Substitutions in a minibinder designed against a Cutibacterium ferredoxin subunit

The target was the ferredoxin subunit of phenylpropionate dioxygenase from Cutibacterium.

Target sequence: MPVVTSFSALEEDSPQEFEVDGTEIVLVRTEGEVHAIGAICTHAQVPMADGDVEDCGLECYMHGSIFDLRTGKPRNLPATEPLPVYPVTIDGGDVLVDVANPITKES

Starting binder sequence: SIPYQGMSPEELDRYFEPLFRRLAAELKRRGFSFREAFLAGQKLRKEFIARNLPRRSKRERREIARRLRAIFRAILHRLYP

A model of the two together, with the target as the first chain:
């Protein structure tokens, strides 16, 4: 589970793109938490890092689908497919991300 | 100057729509992509809210931002097929 960045390097509500073991992800620090999601909108195939943070979600800039940062599920159309969400651990000010084990939503 | 702090969200929408149309047209004329134009509008919107709406709650500022973001996005979609 590699260290990706420091917690202090992340700005509140400012998504940042990282590459971790060949996987492109976006980190979002919001309301004291850090979330890691897939870097590319499932509908428009554009970078999620260019979007706006909205109530523990990240809005794709192209058509305004908001993806929930905890589940990856879109809250509104036109997106219908979720983004992967990756486990995040904060350890001693380091942000560690496990890109090998995305969080699976059980119904 | 203009008393933005007292405007309703609908008044801000009406105020900004023609300005956003002119901005989007100029950015397209200068060769900006959809992405570049959206990001320029995003920067302008964030600066406007911070400078001119300091007494609004965080929730209200988020709502205004969401509305203006949607307006600019719609204008860009009309200009960039």
């Amino acid at each position: 589970m590699p260290v990706v960045t420091s917690f202090s390097a992340l700005e509140e509500d400012s998504p940042q793109e990282f590459e971790v073991d060949g996987t492109e992800i976006v980190l979002v620090r919001t309301e004291g938490e850090v979330h890691a999601i897939g870097a590319i909108c499932t509908h428009a195939q554009v970078p999620m890092a260019d979007g706006d943070v909205e109530d523990c979600g990240l809005e794709c800039y192209m058509h305004g689908s908001i993806f929930d940062l905890r589940t990856g599920k879109p809250r509104n159309l036109p997106a219908t497919e979720p983004l992967p969400v990756y486990p995040v651990t904060i350890d001693g000010g380091d942000v560690l991300v496990d890109v090998a084990n995305p969080i699976t939503k059980e119904s | 100057s203009i008393p933005y702090q007292g405007m309703s969200p609908e008044e801000l929408d009406r105020y900004f729509e023609p300005l956003f149309r002119r901005l989007a047209a100029e950015l397209k004329r200068r060769g900006f992509s959809f992405r570049e134009a959206f990001l320029a509008g995003q920067k302008l919107r964030k600066e406007f809210i911070a400078r001119n709406l300091p007494r609004r709650s965080k929730r209200e500022r988020r709502e205004i931002a969401r509305r203006l973001r949607a307006i600019f996005r719609a204008i860009l979609h009309r200009l960039y097929p």

None of these binders was made or assayed, and all structures and binding effects are computational predictions.

The first mutant carried H77V, and its predicted affinity was far lower than that of the starting design, the initial incumbent. In the binder's third helix, His77 had hydrogen-bonded to the backbone of target Met62 and rested against Met62 and His63. The mutant could not be placed reliably on the target. Valine is short and has no polar side-chain group, so it probably could neither make the bond nor fill the space.

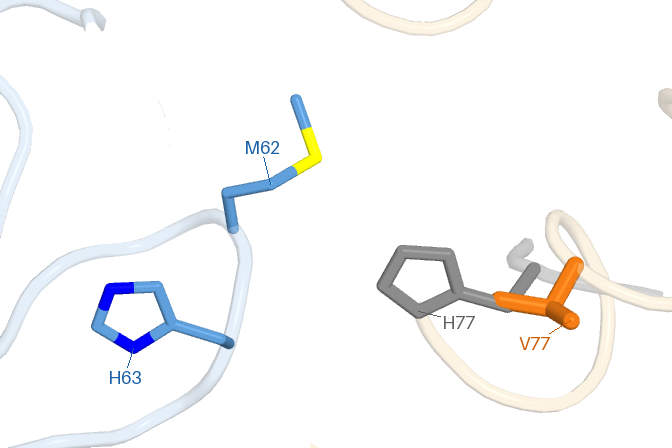
H77V beside target Met62 and His63, with the old side chain in gray, the new one in orange and target residues in blue. Dashes in these pictures mark polar contacts in a single prediction; the text follows the consensus of the predictions, so the two can differ.

With R69E, also in the third helix, computed binding went down sharply. Binder Arg69 had formed salt bridges with Asp52, Glu54 and Glu59, an acidic cluster on the target's strands. No dependable binding mode emerged for the mutant, plausibly because glutamate brought another negative charge to that cluster.

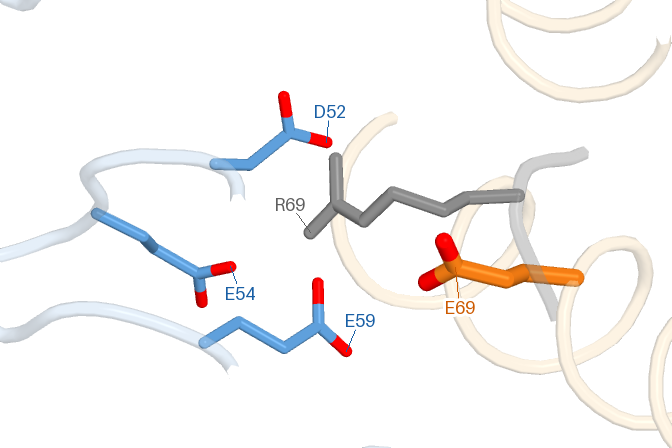
R69E with target Asp52, Glu54 and Glu59.

The R69W substitution made the modelled interface deteriorate severely, again leaving the binder's placement uncertain. Tryptophan is bulky and uncharged and cannot replace the salt bridges of Arg69. This suggested that avoiding repulsion was not enough, and that the acidic cluster favored a positive partner.

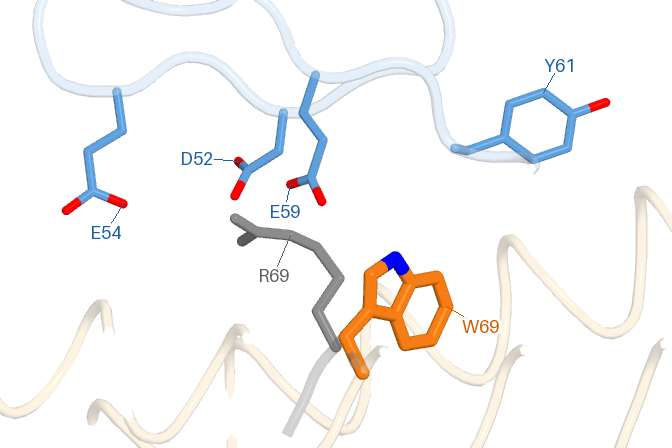
R69W with target Asp52, Glu54, Glu59 and Tyr61.

A mutant combining F34W and R73Q had much lower predicted affinity. Phe34, in the binder's second helix, had lain against target Tyr61 and Met62. Arg73, in the third, had paired with target Glu59, hydrogen-bonded to the Tyr61 backbone and contacted Tyr61 and His63. The mutant gave no trustworthy complex. The larger ring, the missing charge or both could have been responsible.

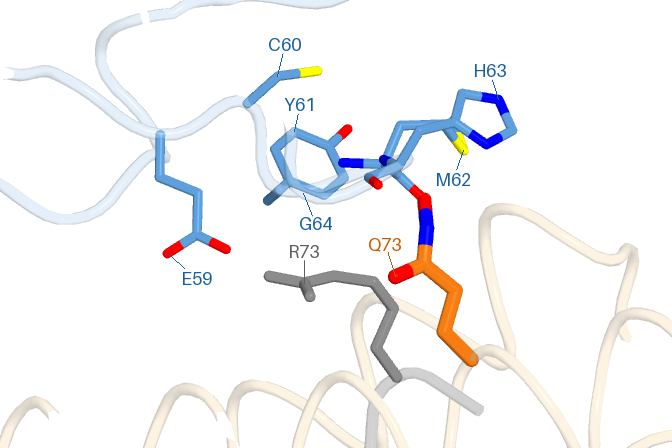
R73Q with target Glu59, Cys60, Tyr61, Met62, His63 and Gly64.

L39F, in the second helix, left computed binding essentially unchanged. Leucine had touched target Asp50, and phenylalanine reached Tyr61 as well. Elsewhere, binder Gln42 lost its hydrogen bond to the Asp50 backbone, and binder Arg45 and Arg62 lost salt bridges to target Asp52 and Glu31, respectively. These losses may have offset the added packing. Leu39 was retained.

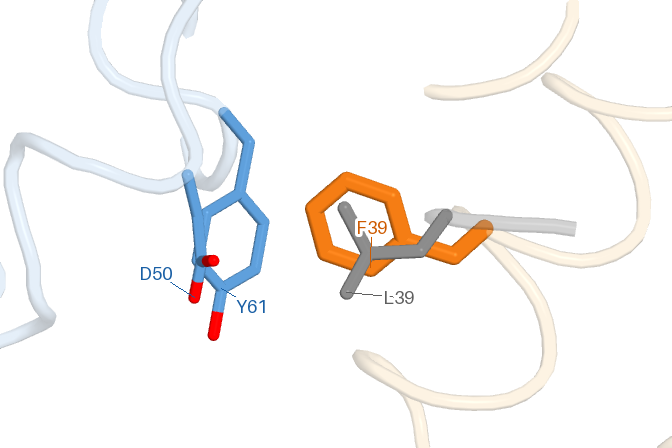
L39F with target Asp50 and Tyr61.

Predicted affinity was also about the same with R45K. Arginine at this second-helix position had formed a salt bridge with target Asp52, whereas lysine only grazed it, and the bond from binder Gln42 to the target Asp50 backbone disappeared. The Arg45 bridge seemed dispensable, perhaps because binder Lys46 and Arg69 also paired with Asp52 in the incumbent. The substitution was not adopted.

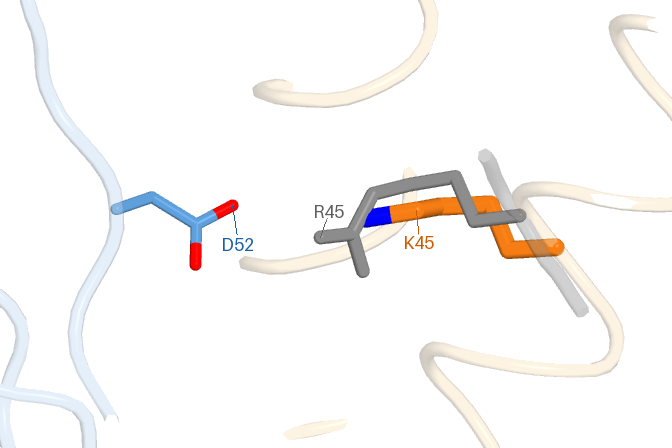
R45K with target Asp52.

The modelled interface deteriorated with F38M. Both the original phenylalanine and the methionine contacted target Tyr61 from the second helix, so no change of partner explained the decline. A flat, rigid ring may have complemented the tyrosine better than a flexible chain did.

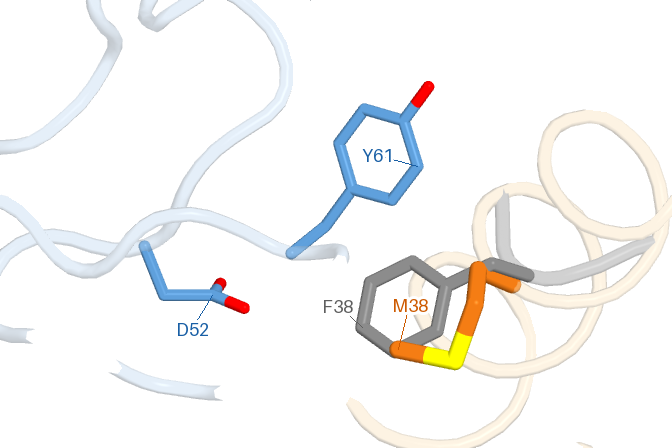
F38M with target Asp52 and Tyr61.

For H77N, computed binding went down steeply, and no convincing complex was obtained. Asparagine can donate a hydrogen bond, but it is smaller than histidine and may have been unable to reach the target Met62 backbone or cover Met62 and His63. Polarity alone did not appear to suffice here.

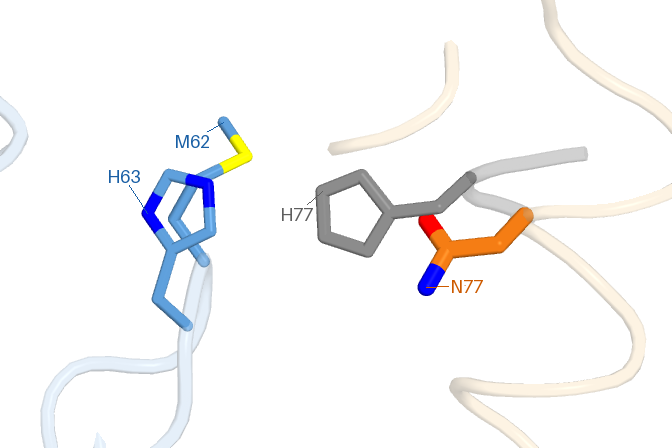
H77N with target Met62 and His63.

Q42R gave higher predicted affinity. From the second helix, glutamine had hydrogen-bonded to target Asp52 and the Asp50 backbone. Arginine kept the Asp50 bond, added another to the Gly51 backbone and formed a salt bridge with Asp52. Its guanidinium group offers a positive charge and several hydrogen-bond donors, which likely suited a site presenting both backbone carbonyls and a carboxylate. This mutant became the incumbent.

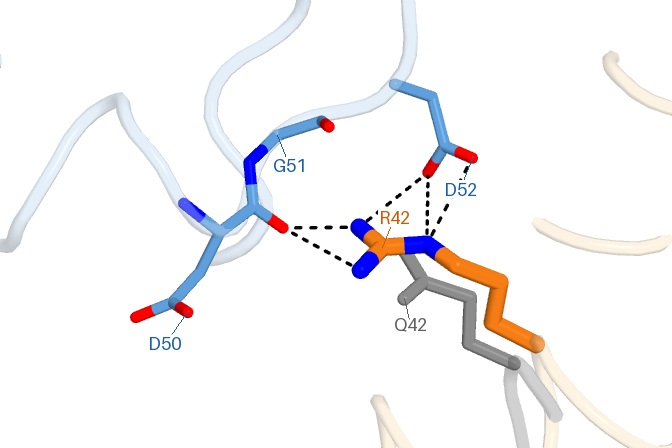
Q42R with target Asp50, Gly51 and Asp52.

When R35N was introduced into that design, the modelled interface deteriorated greatly. Arg35, in the binder's second helix, had formed a salt bridge with target Asp50 while lying against Asp50 and Tyr61. The mutant's position on the target was unresolved. Short, neutral asparagine presumably supplied neither the charge nor the reach for these contacts.

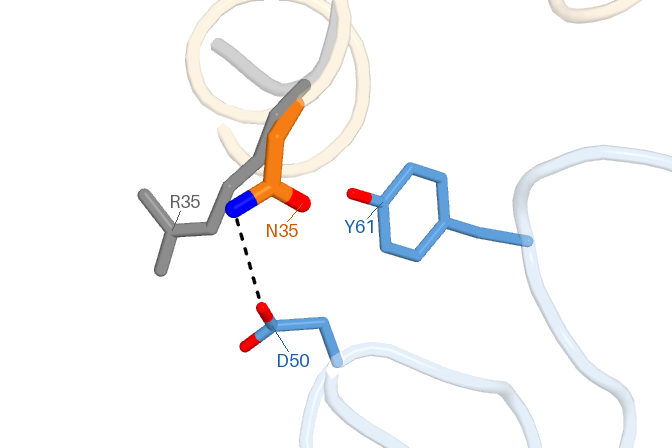
R35N with target Asp50 and Tyr61.

Together, R62E and R69K in the third helix produced little change in computed binding. Binder Arg62 had paired with target Glu31, while glutamate found no lasting partner. Lys69 kept salt bridges to target Asp52 and Glu59 but lacked arginine's bridge to Glu54 and its packing. Compared with glutamate and tryptophan at position 69, this suggested that positive charge mattered most there, although lysine was not examined alone. Neither substitution was kept.

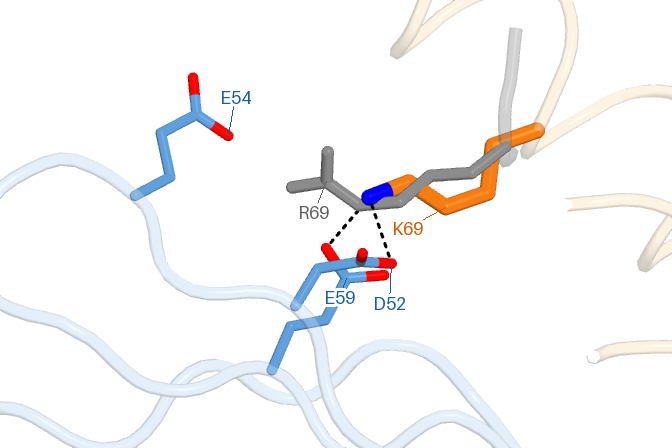
R69K with target Asp52, Glu54 and Glu59.

The R29A mutant matched the incumbent closely in predicted affinity. Position 29 lay in the binder's first helix, and neither arginine nor alanine made a persistent contact with the target. A positive charge away from the interface apparently contributed little, and the incumbent stood.

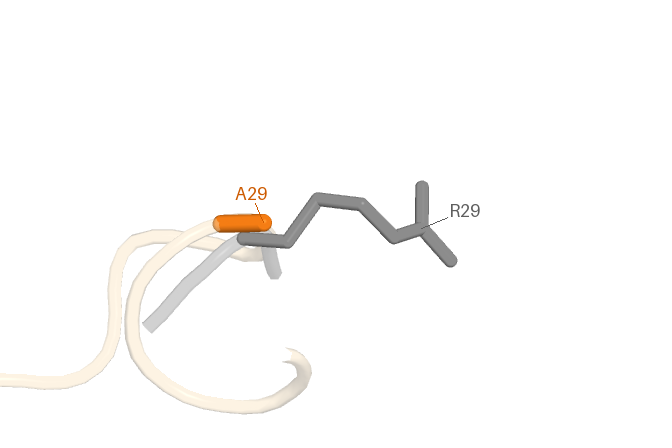
R29A, with no target residue near enough to be drawn.

Computed binding went down with F34M. Binder Phe34 had contacted both Tyr61 and Met62 on a target loop, whereas methionine touched only Met62. Binder Phe38 gained a contact with Met62, but this seemingly did not compensate. As at position 38, the result suggested a preference for a phenyl ring over methionine beside Tyr61.

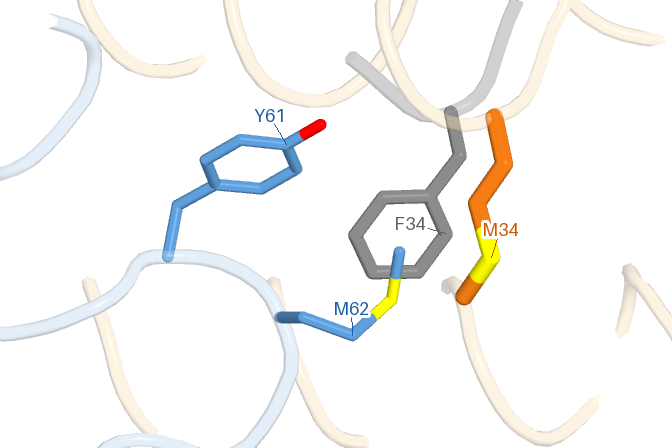
F34M with target Tyr61 and Met62.

With G41V in the second helix and I71R in the third, the modelled interface improved. The contacts did not explain this: neither position engaged the target consistently before or after, and binder Arg69 lost its packing against target Glu59. Replacing glycine might have stiffened the helix, or the added charge might have favored the acidic target, but the two effects could not be separated. Both substitutions were carried forward.

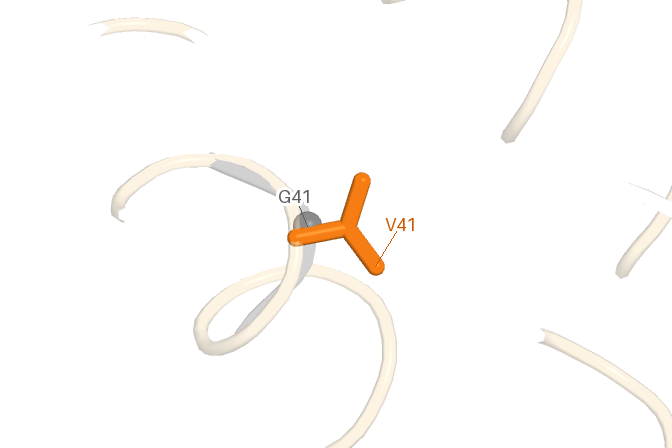
G41V, with no target residue within drawing range.

H77Q resulted in far lower predicted affinity. Glutamine preserved the hydrogen bond to the target Met62 backbone but lost histidine's packing against Met62 and His63, while binder Arg73 gained a contact with target Gly64. The bond alone was therefore insufficient in the model. Taken with valine and asparagine, this pointed to the fit of the imidazole ring as important at position 77.

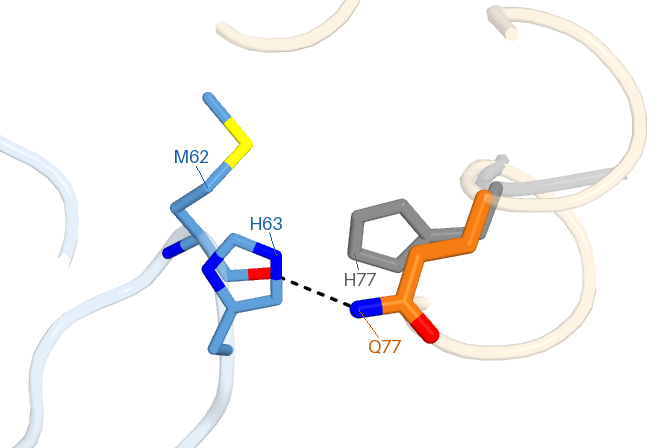
H77Q with target Met62 and His63.

I2L made no appreciable difference to the modelled interface. The position sat in the loop at the binder's N-terminus, where neither of these similar hydrophobic residues had a stable contact with the target. Ile2 stayed in place.

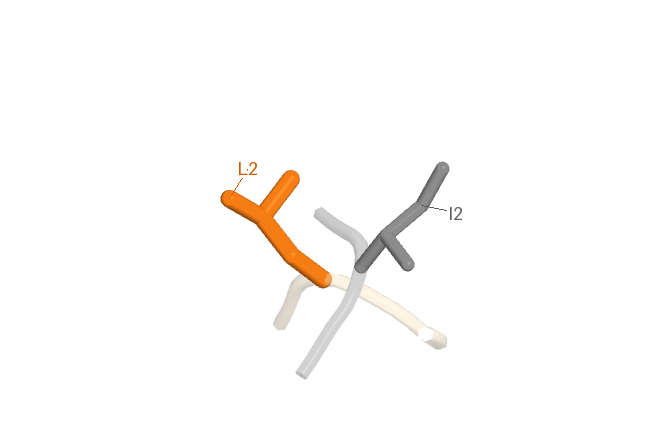
I2L, with no target residue close enough to show.

In the mutant bearing R66L and R73G, both in the third helix, computed binding went down drastically, and the complex could not be modelled with confidence. Binder Arg66 had only brushed target Glu54 in the incumbent. Arg73 had paired with target Glu59, bonded to the Tyr61 backbone and lain against Tyr61, Met62 and His63. Glycine removes that whole side chain and can weaken a helix, making R73G the likelier cause, though it was not isolated.

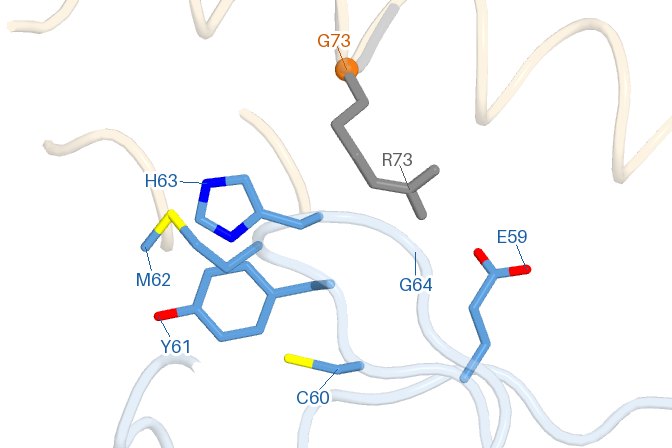
R73G, with the mutant superposed on the earlier design's pose, beside target Glu59, Cys60, Tyr61, Met62, His63 and Gly64.

Predicted affinity was higher with R62W. Arginine at this third-helix position had formed a salt bridge with target Glu31. Tryptophan instead lay against target Glu54 and Asp55, and binder Arg69 regained its packing on target Glu59. The broad indole ring may have gained more by covering these residues than was lost with the salt bridge, consistent with the earlier tolerance of glutamate here in a double mutant. The substitution was kept.

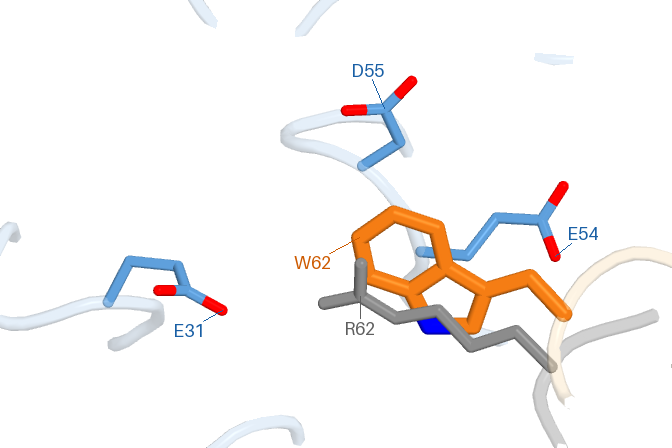
R62W with target Glu31, Glu54 and Asp55.

This mutant was the best design overall. It carried G41V, Q42R, R62W and I71R, had much higher predicted affinity than the starting design, and formed a confidently modelled interface. In that complex, binder Lys58 and Arg59 made salt bridges with target Glu31 and Asp55, respectively, and binder Arg66 paired with target Glu54.

Final binder sequence: SIPYQGMSPEELDRYFEPLFRRLAAELKRRGFSFREAFLAVRKLRKEFIARNLPRRSKRERWEIARRLRARFRAILHRLYP

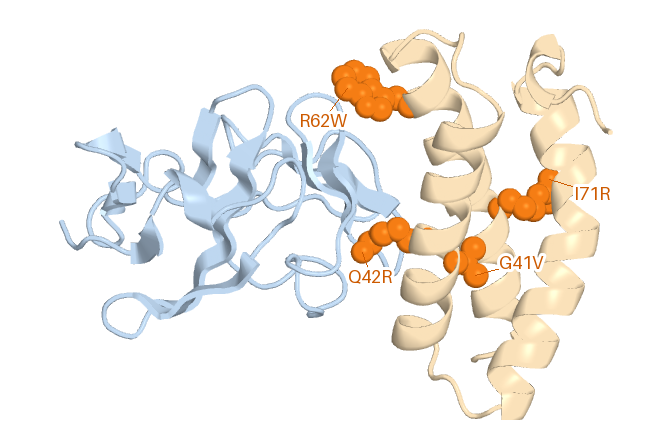
The final complex, with the target in pale blue, the binder in pale orange and side chains that differ from the starting design as orange spheres.

Overall, the predictions favored a binder whose second and third helices met the target's acidic residues with long, positive side chains. These were Arg35 against target Asp50, Arg42 against Asp52 and the neighboring backbone, and Arg69 at the cluster of Asp52, Glu54 and Glu59, where lysine was tolerated in a double mutant. Binder Arg73 linked target Glu59 to the loop from Tyr61 to Gly64 and appeared worth preserving, although it was only ever replaced alongside another residue.

At that loop, the predictions favored rings: binder Phe34 and Phe38 against target Tyr61, and binder His77 against Met62 and His63, combining close packing with a backbone hydrogen bond. Tryptophan was preferred to arginine at binder position 62, so an acidic neighborhood did not always call for a charge. Val41 and Arg71 were favored as a pair without directly contacting the target, and the substitutions tried at positions 2, 29, 39 and 45 mattered little. The predictions argued against a short, neutral residue at 35, an acidic or bulky uncharged residue at 69, methionine at 34 or 38, and valine, asparagine or glutamine in place of His77.